# Fitting a nanobody to the surface of RsbW

A protein surface that mixes greasy side chains with charged ones poses an awkward problem. Covering the greasy parts is favorable, but each charge that loses its water along the way needs a new partner. The site considered here, on the serine/threonine-protein kinase RsbW from Nesterenkonia, spreads such a mixture across helices and neighboring strands.

The target sequence: MTADGGSRVTLTGAAELDFVDRVLAALDELFEAAGDLTEEDRTFFSLAVSEIITNIVTHSTCVGDAGVTVTADLTVDDGALSARFQDDAVPVTIDLRGAALPEELAESGRGLAIAKMALDQLSHEVNNGHIWTLVRRRR

The starting nanobody: QLQLVESGGGLVQAGGSMRLSCAASGFTEIDPMGWHRQAPGKQRELVAKIFDEYTLYDDSVKGRFTISRDNTKNTVYLQMNSLKVEDTAVYYCAADLAEDADIGQYWGQGTQVTVSS

Modelled complex:
């Protein structure tokens, strides 16, 4: 079978909830094109992607930064499932530990924890916005 | 504030057992935690991870090592059984803040585990 049994897709759109749906749909198409992923890999990677892209959209909405654009790069190859999300939001850091915060922010932390369990690599950097890198090694 | 302190390392004979502990000040039960190790001349590698009911193990330690967590003490354990010389390494406790937008790993200072034949 070819080395590109998986493939790559790139999407760009506004940081809104329907973009989350578009990313997950594109990921499903990528899974179908690859054809040889385990259900575990598909399920956990989809969960991680969902948690991270939802976090990006929710953060953008919370800080009132309308007009944020997100680019999603999704890749499936023989060794790994990968995603890279880049936005142009104004960089902010929120210390969720030191404040009396609503339970929905605590739920956001659980989503990130689940993503971190599902992934072999999760990283975030600030570079003219935010860049998230997600990697799950197959099997 | 945020601090990881490992204990329990030392010298053990092959086939033996050892338990590592990591006291995790400032972390809570929603923060994923785990153990990594670094053998001389090698890169640091994942050994085990834990969050809530979920655990993940590297294939080289499955069935021999068990990660567990006592949330009342904010302490993570690594029970190591059937130890091999190849398990010789510095073992690091690691944690991530679950809800922090700045995803970075926190590391302890490490504890040496030496398995003699």
């Amino acid at each position: 079978m070819t080395a590109d049994g998986g493939s790559r897709v790139t999407l760009t759109g506004a940081a809104e909830l329907d973009f989350v749906d578009r990313v997950l749909a594109a990921l499903d198409e990528l899974f179908e094109a690859a054809g040889d992923l385990t259900e575990e890999d598909r399920t956990f990677f989809s969960l991680a992607v969902s948690e991270i892209i939802t976090n990006i959209v929710t953060h953008s909405t919370c800080v009132g930064d309308a007009g944020v654009t997100v680019t999603a790069d999704l890749t499936v190859d023989d060794g790994a499932l990968s995603a890279r999300f880049q936005d142009d939001a104004v960089p902010v850091t929120i210390d969720l530990r030191g404040a009396a915060l609503p339970e929905e922010l605590a739920e956001s932390g659980r989503g990130l924890a689940i993503a971190k369990m599902a992934l072999d690599q999760l990283s975030h950097e600030v570079n003219n916005g935010h860049i998230w890198t997600l990697v799950r090694r197959r099997r | 504030q945020l601090q990881l302190v490992e204990s329990g390392g030392g010298l053990v004979q092959a086939g033996g057992s050892m338990r590592l502990s990591c006291a995790a000040s400032g972390f809570t039960e929603i923060d994923p935690m785990g153990w990594h190790r670094q053998a001389p001349g090698k890169q640091r590698e994942l050994v085990a991870k834990i969050f809530d009911e979920y655990t993940l193990y590297d294939d080289s330690v499955k069935g021999r090592f068990t990660i567990s967590r006592d949330n009342t003490k904010n302490t993570v354990y690594l029970q190591m059984n059937s130890l091999k010389v190849e398990d010789t390494a510095v073992y690091y406790c690691a944690a991530d803040l679950a809800e922090d937008a700045d995803i970075g790993q926190y590391w302890g200072q490490g504890t040496q585990v030496t398995v003699s034949s």

Residues are numbered sequentially along each chain, without an antibody numbering scheme. All structures and effects on binding described here are computed predictions, not laboratory measurements. Each round alters the best design so far, called the parent, and is judged against it.

## CDR2 and CDR3 around the target's Lys116 helix

Round 1 swaps lysine 49 to valine and leucine 56 to serine in the binder's CDR2 loop, which seems to diminish predicted affinity. In the parent, Lys49 lies against the target's Met117 and hydrogen-bonds to the target backbone at Lys116 and Leu119, while Leu56 only grazes Met117. Valine cannot make those bonds, a plausible cause, but the variant has no reliable pose and the swaps cannot be judged separately.

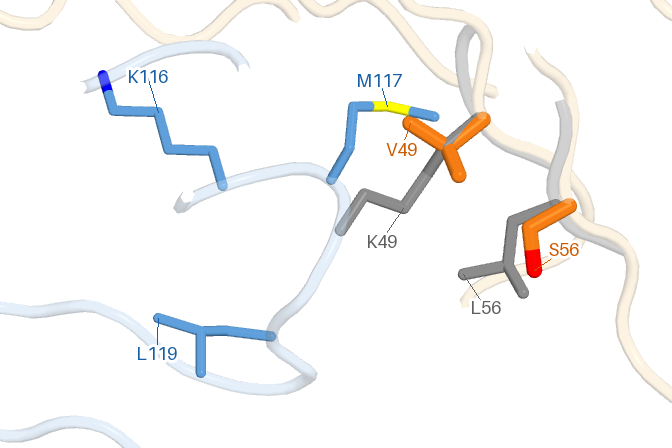
Lysine 49 to valine and leucine 56 to serine, overlaid on the parent's pose, with old side chains gray, new ones orange, and target Lys116, Met117 and Leu119 blue. The close-ups each come from a single predicted structure, whose polar contacts are dashed; the text counts only contacts that most of the models share.

Round 2 changes aspartate 96 to leucine in CDR3, and what this produces is weaker predicted binding. The aspartate rests against the target's Lys116, whereas the leucine variant cannot be placed with confidence. An acid probably suits that positive neighbor better than a hydrocarbon does.

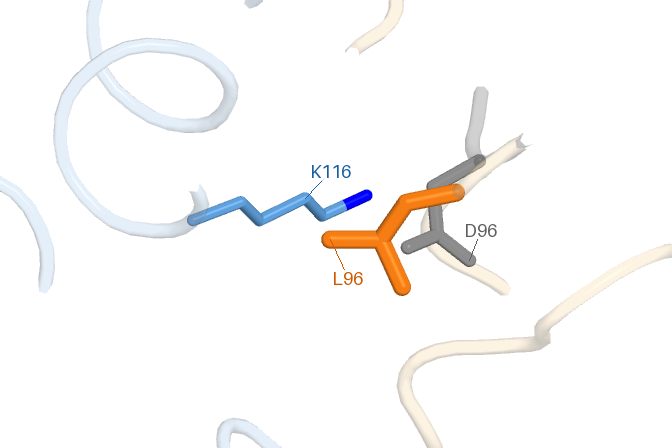
Aspartate 96 to leucine, overlaid on the parent's pose beside target Lys116.

In round 3, changing phenylalanine 51 to threonine seems to hurt modelled binding. The CDR2 ring lies across the target's Arg110, Ala113, Ile114 and Met117, on successive helical turns. The variant yields no dependable pose, but a small, polar threonine would presumably leave much of this greasy patch uncovered.

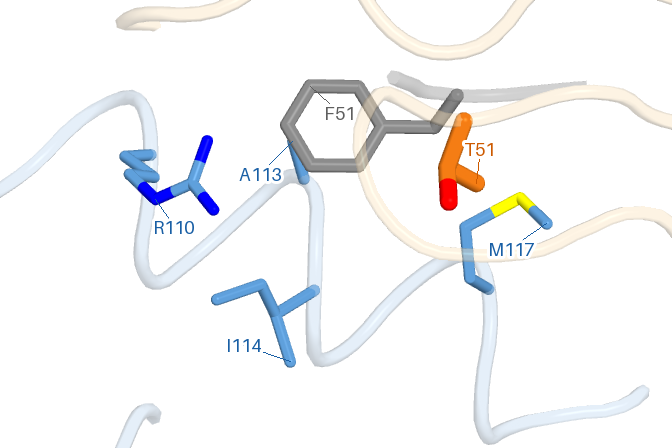
Phenylalanine 51 to threonine, overlaid on the parent's pose with target Arg110, Ala113, Ile114 and Met117.

## Along the CDR3 loop

Round 4 swaps alanine 101 to leucine, and the predicted affinity exceeds the parent's. Alanine merely brushes the target's His124 and Trp132, while leucine settles against target Ile94 and His124. Nearby, binder Asp102 gains contact with target Ser123 and a hydrogen bond to the His124 backbone, and binder Ile103 forms a backbone-to-backbone hydrogen bond with target Leu122. The benefit may therefore come from how the whole loop sits along the strand. This variant becomes the parent.

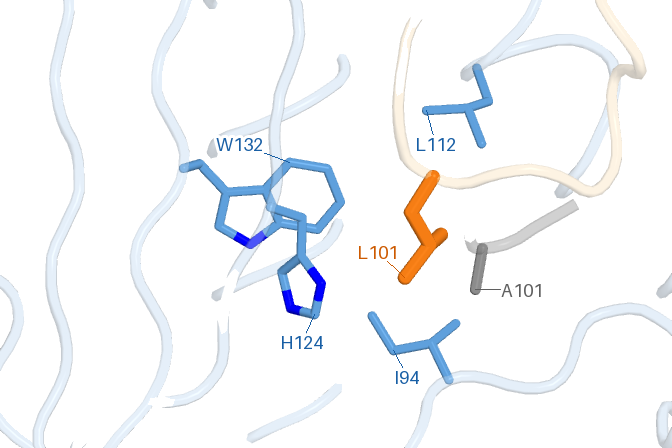
Alanine 101 to leucine, with the old binder overlaid on the new pose near target Ile94, Leu112, His124 and Trp132.

In round 5, aspartate 96 to asparagine seems to lower predicted affinity. Again, no trustworthy pose emerges. Asparagine keeps roughly the shape that fits against the target's Lys116 but, like leucine, lacks the negative charge, which suggests that charge matters here.

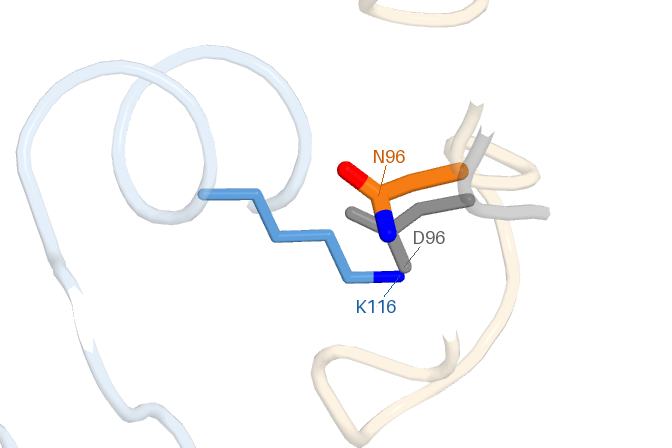
Aspartate 96 to asparagine, beside target Lys116.

What methionine in place of glutamate 99 produces in round 6 is essentially unaltered predicted binding. The glutamate's salt bridge to target Arg97 gives way to methionine contacts with target Leu96, Leu105, Ser108 and Gly109. Binder Leu101 also reaches target Leu112, while binder Ile103 loses contact with target Lys116. The exchange appears to be even, and the parent keeps its glutamate.

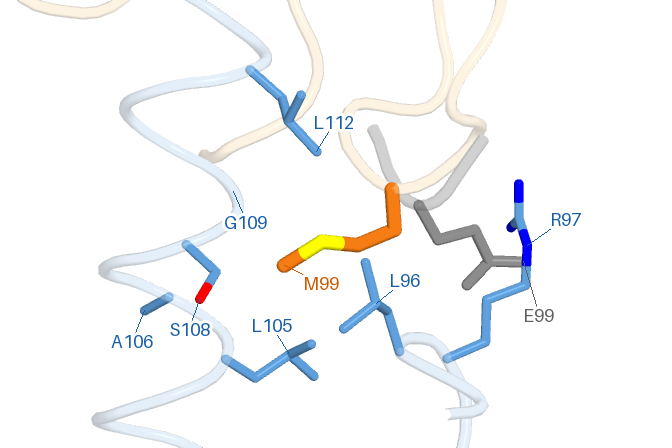
Glutamate 99 to methionine, among target Leu96, Arg97, Leu105, Ser108 and Gly109.

## The flanks near the target's Phe44 and His124

In round 7, the threonine 55 to asparagine change seems to do nothing to predicted binding. This CDR2 threonine only skims the target's Phe44 and Met117, and asparagine skims Met117 alone, so little packing appears to be at stake. A hydrogen bond from the binder's Asp102 backbone to target Lys116 disappears without evident cost. The parent stays.

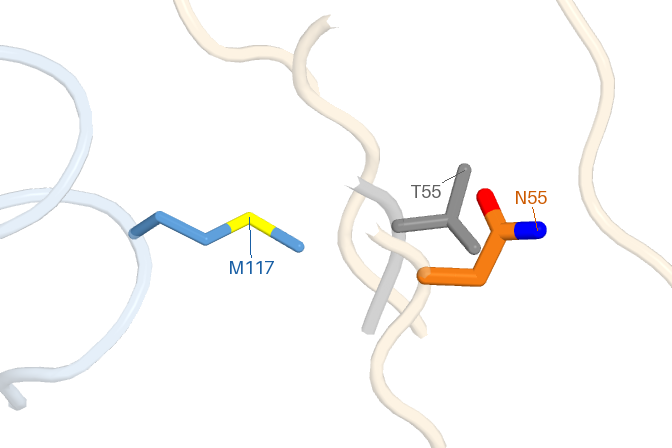
Threonine 55 to asparagine, near target Met117.

Round 8 swaps aspartate 102 to asparagine, and the computed affinity roughly equals the parent's. Both residues touch the target's Ser123 and hydrogen-bond to its His124 backbone, although the bond to target Lys116 is lost. Unlike at binder position 96, the charge looks dispensable. The swap is not kept.

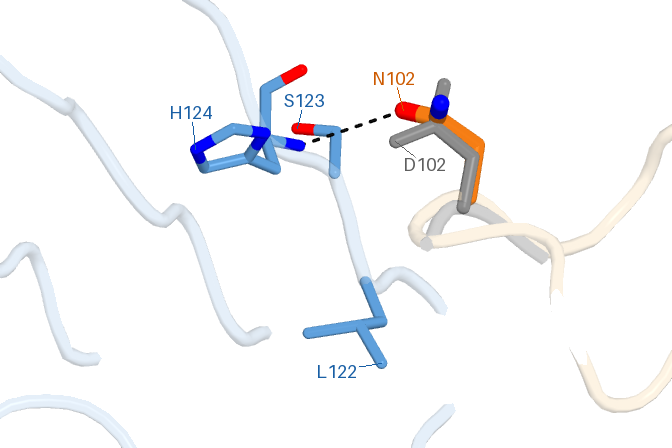
Aspartate 102 to asparagine, alongside target Leu122, Ser123 and His124.

Round 9 combines leucine 56 to alanine with glutamate 99 to arginine, which seems to diminish predicted affinity. In this parent, Leu56 leans on the target's Phe44, but alanine manages only a glancing contact with target Met117. Arginine gives up the salt bridge to target Arg97 and hardly reaches target Ile94 and Gly109. Lost packing, repulsion between arginines, or both could be responsible.

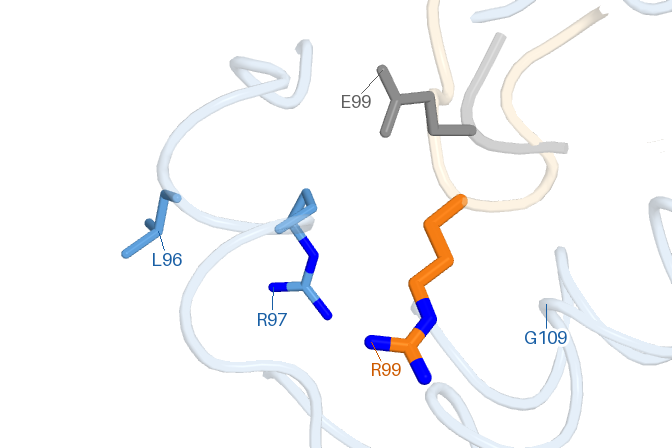
Glutamate 99 to arginine, with target Leu96, Arg97 and Gly109.

Round 10 swaps threonine 55 to isoleucine and leucine 56 to aspartate, and what the pair produces is far tighter predicted binding. Ile55 remains as peripheral as the threonine was. Asp56, however, sits against the target's Phe44 and Met117 and forms salt bridges with its Arg136 and Arg139. Binder Tyr54 gains contact with target Leu47, while binder Glu99 and Asp102 lose their packing against target Arg97 and Ser123, respectively.

The likeliest explanation is that aspartate offers the arginines a countercharge that leucine cannot, though no variant isolates it. Both swaps are carried forward.

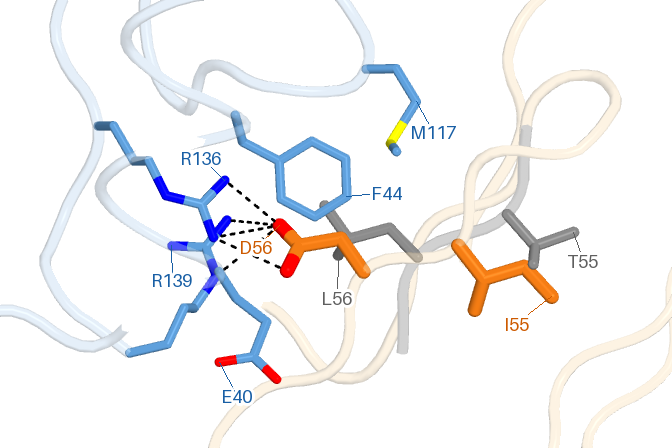
Threonine 55 to isoleucine and leucine 56 to aspartate, with target Glu40, Phe44, Met117, Arg136 and Arg139.

In round 11, returning leucine 101 to alanine seems to make no difference to modelled binding. In this parent, either residue contacts the target's His124 and Trp132. With alanine, binder Asp102 and Ile103 also pick up target Ser123 and Asp120, respectively. Leucine's earlier advantage thus appears to depend on the rest of the interface. The parent retains it.

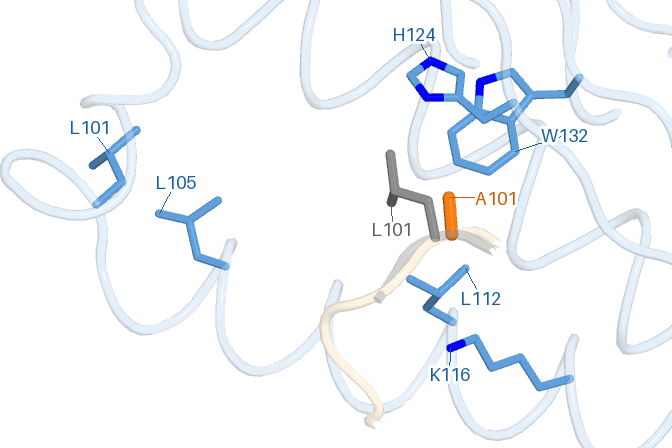
Binder leucine 101 to alanine, near target Leu112, Lys116, His124 and Trp132.

Round 12 changes aspartate 102 to serine, and the expected affinity about matches the parent's. The aspartate now only skirts the target's Lys116, Leu122, Ser123 and His124, and serine just grazes Lys116. Elsewhere, binder Pro32, Leu101 and Ile103 gain contacts with target Met117, Leu112 and Asp120, respectively. So lightly engaged a side chain probably has little to lose, and the parent is unchanged.

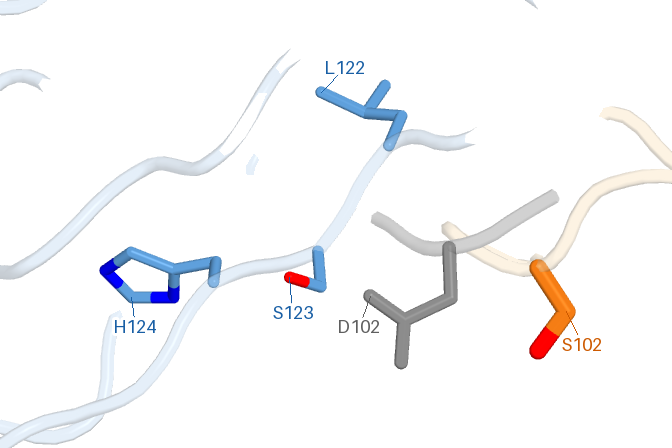
Aspartate 102 to serine, alongside target Leu122, Ser123 and His124.

## CDR1 and the base of CDR3

In round 13, proline 32 to methionine seems to leave predicted affinity intact. The CDR1 proline rests on target Ala113, whereas methionine only brushes target Met117. Binder Asp31 takes over the Ala113 contact and forms a salt bridge with target Lys116, which may compensate. Binder Lys49 shifts a hydrogen bond from the target's Lys116 backbone to that of Met117, and binder Tyr54 loses target Leu47. Proline stays.

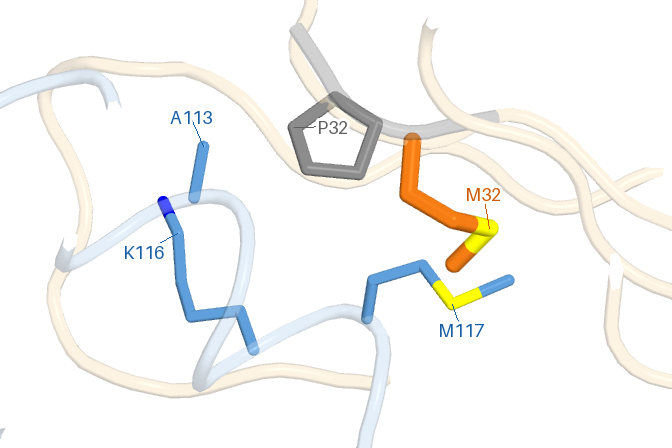
Proline 32 to methionine, with target Ala113, Lys116 and Met117.

Round 14 swaps glycine 104 to asparagine in CDR3, and the result is tighter predicted binding. Neither residue touches the target consistently, although binder Asp102 regains its contact with target Ser123. The contacts do not really explain the gain; replacing a flexible glycine might steady the loop. Asn104 joins the parent.

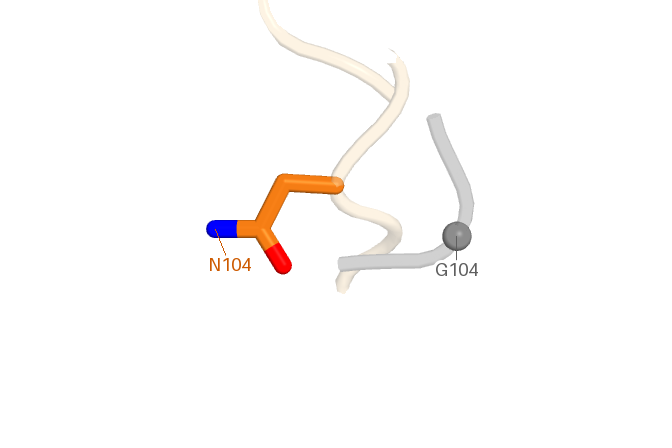
Glycine 104 to asparagine, with no target residue close enough to draw.

In round 15, the isoleucine 30 to asparagine change seems to do nothing to computed binding. Either side chain makes only fleeting contact with target Ala113, which suggests that polarity matters little at this edge of CDR1. The parent keeps isoleucine.

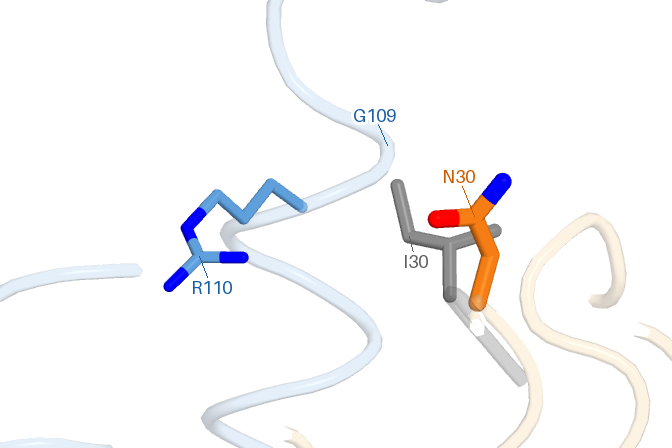
Isoleucine 30 to asparagine, near target Gly109 and Arg110.

## The CDR2 face and the end of CDR3

Round 16 pairs phenylalanine 51 to tyrosine with aspartate 56 to tryptophan, and the predicted affinity trails the parent's by a wide margin. Tyrosine preserves the ring's contacts with target Arg110, Ala113, Ile114 and Met117. Tryptophan hydrogen-bonds to target Glu40 and lies against target Arg139, but the salt bridges are gone. Binder Tyr54 also loses its hold on target Phe44, Leu47 and Met117. This points to lost charge and added bulk at position 56, though a cost from the new hydroxyl at 51 cannot be excluded.

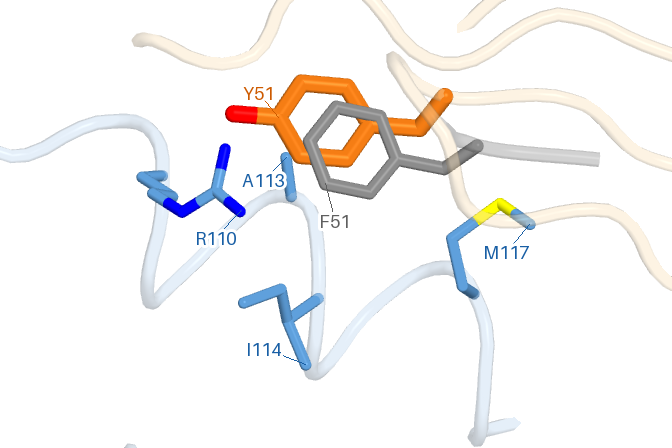
Phenylalanine 51 to tyrosine, with target Arg110, Ala113, Ile114 and Met117.

In round 17, glutamine 105 to proline seems to leave predicted affinity where it was. Neither residue makes lasting contact with the target, which probably explains the tolerance at this end of CDR3. The swap is not adopted.

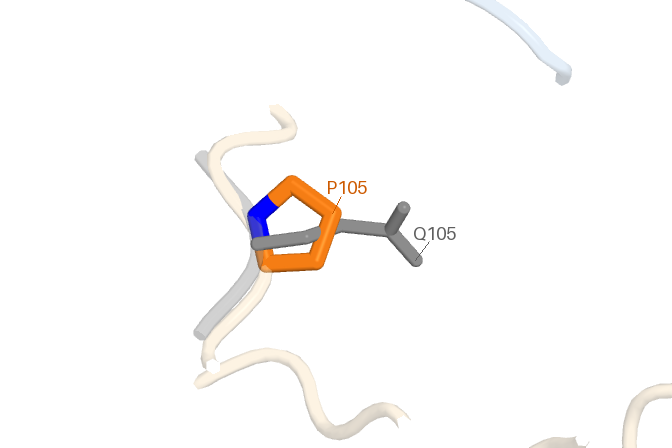
Glutamine 105 to proline, with no target residue near enough to show.

## The interface as a whole

The best design is the one from round 14, predicted to bind far better than the starting nanobody. It carries threonine 55 to isoleucine, leucine 56 to aspartate, alanine 101 to leucine and glycine 104 to asparagine.

Its sequence: QLQLVESGGGLVQAGGSMRLSCAASGFTEIDPMGWHRQAPGKQRELVAKIFDEYIDYDDSVKGRFTISRDNTKNTVYLQMNSLKVEDTAVYYCAADLAEDLDINQYWGQGTQVTVSS

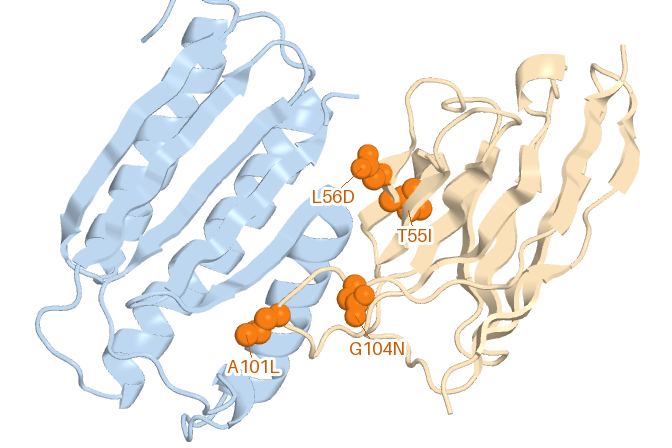
The final complex, with the target pale blue, the binder pale orange, and side chains that differ from the start as orange spheres.

The predictions favor a binder with an aromatic center bordered by acids. Binder Phe51 covers the target helix around Ala113, Ile114 and Met117, and binder Tyr54 extends that cover to target Phe44 and Leu47. Around them, binder Asp56 pairs with target Arg136 and Arg139, binder Asp52 and Glu53 pair with target Arg110, and binder Asp96 sits against target Lys116. Binder Lys49 supplies a long hydrogen-bond donor for the target backbone, while binder residues 101 to 103 follow the target strand around Leu122 and His124.

Single swaps support a ring at binder position 51, an acid at 96 and asparagine over glycine at 104. Leucine at 101 helps in only one of the two settings tested. The case for Lys49 and Asp56 rests on paired swaps, and that for positions 52 to 54 on contacts alone. Positions 30, 32, 55, 102 and 105 tolerate the replacements tried, and 99 accepts methionine. The predictions argue against shrinking the ring at 51 or neutralizing 96 and, less certainly, against shortening Lys49, making 99 positive, or putting a bulky, uncharged side chain at 56.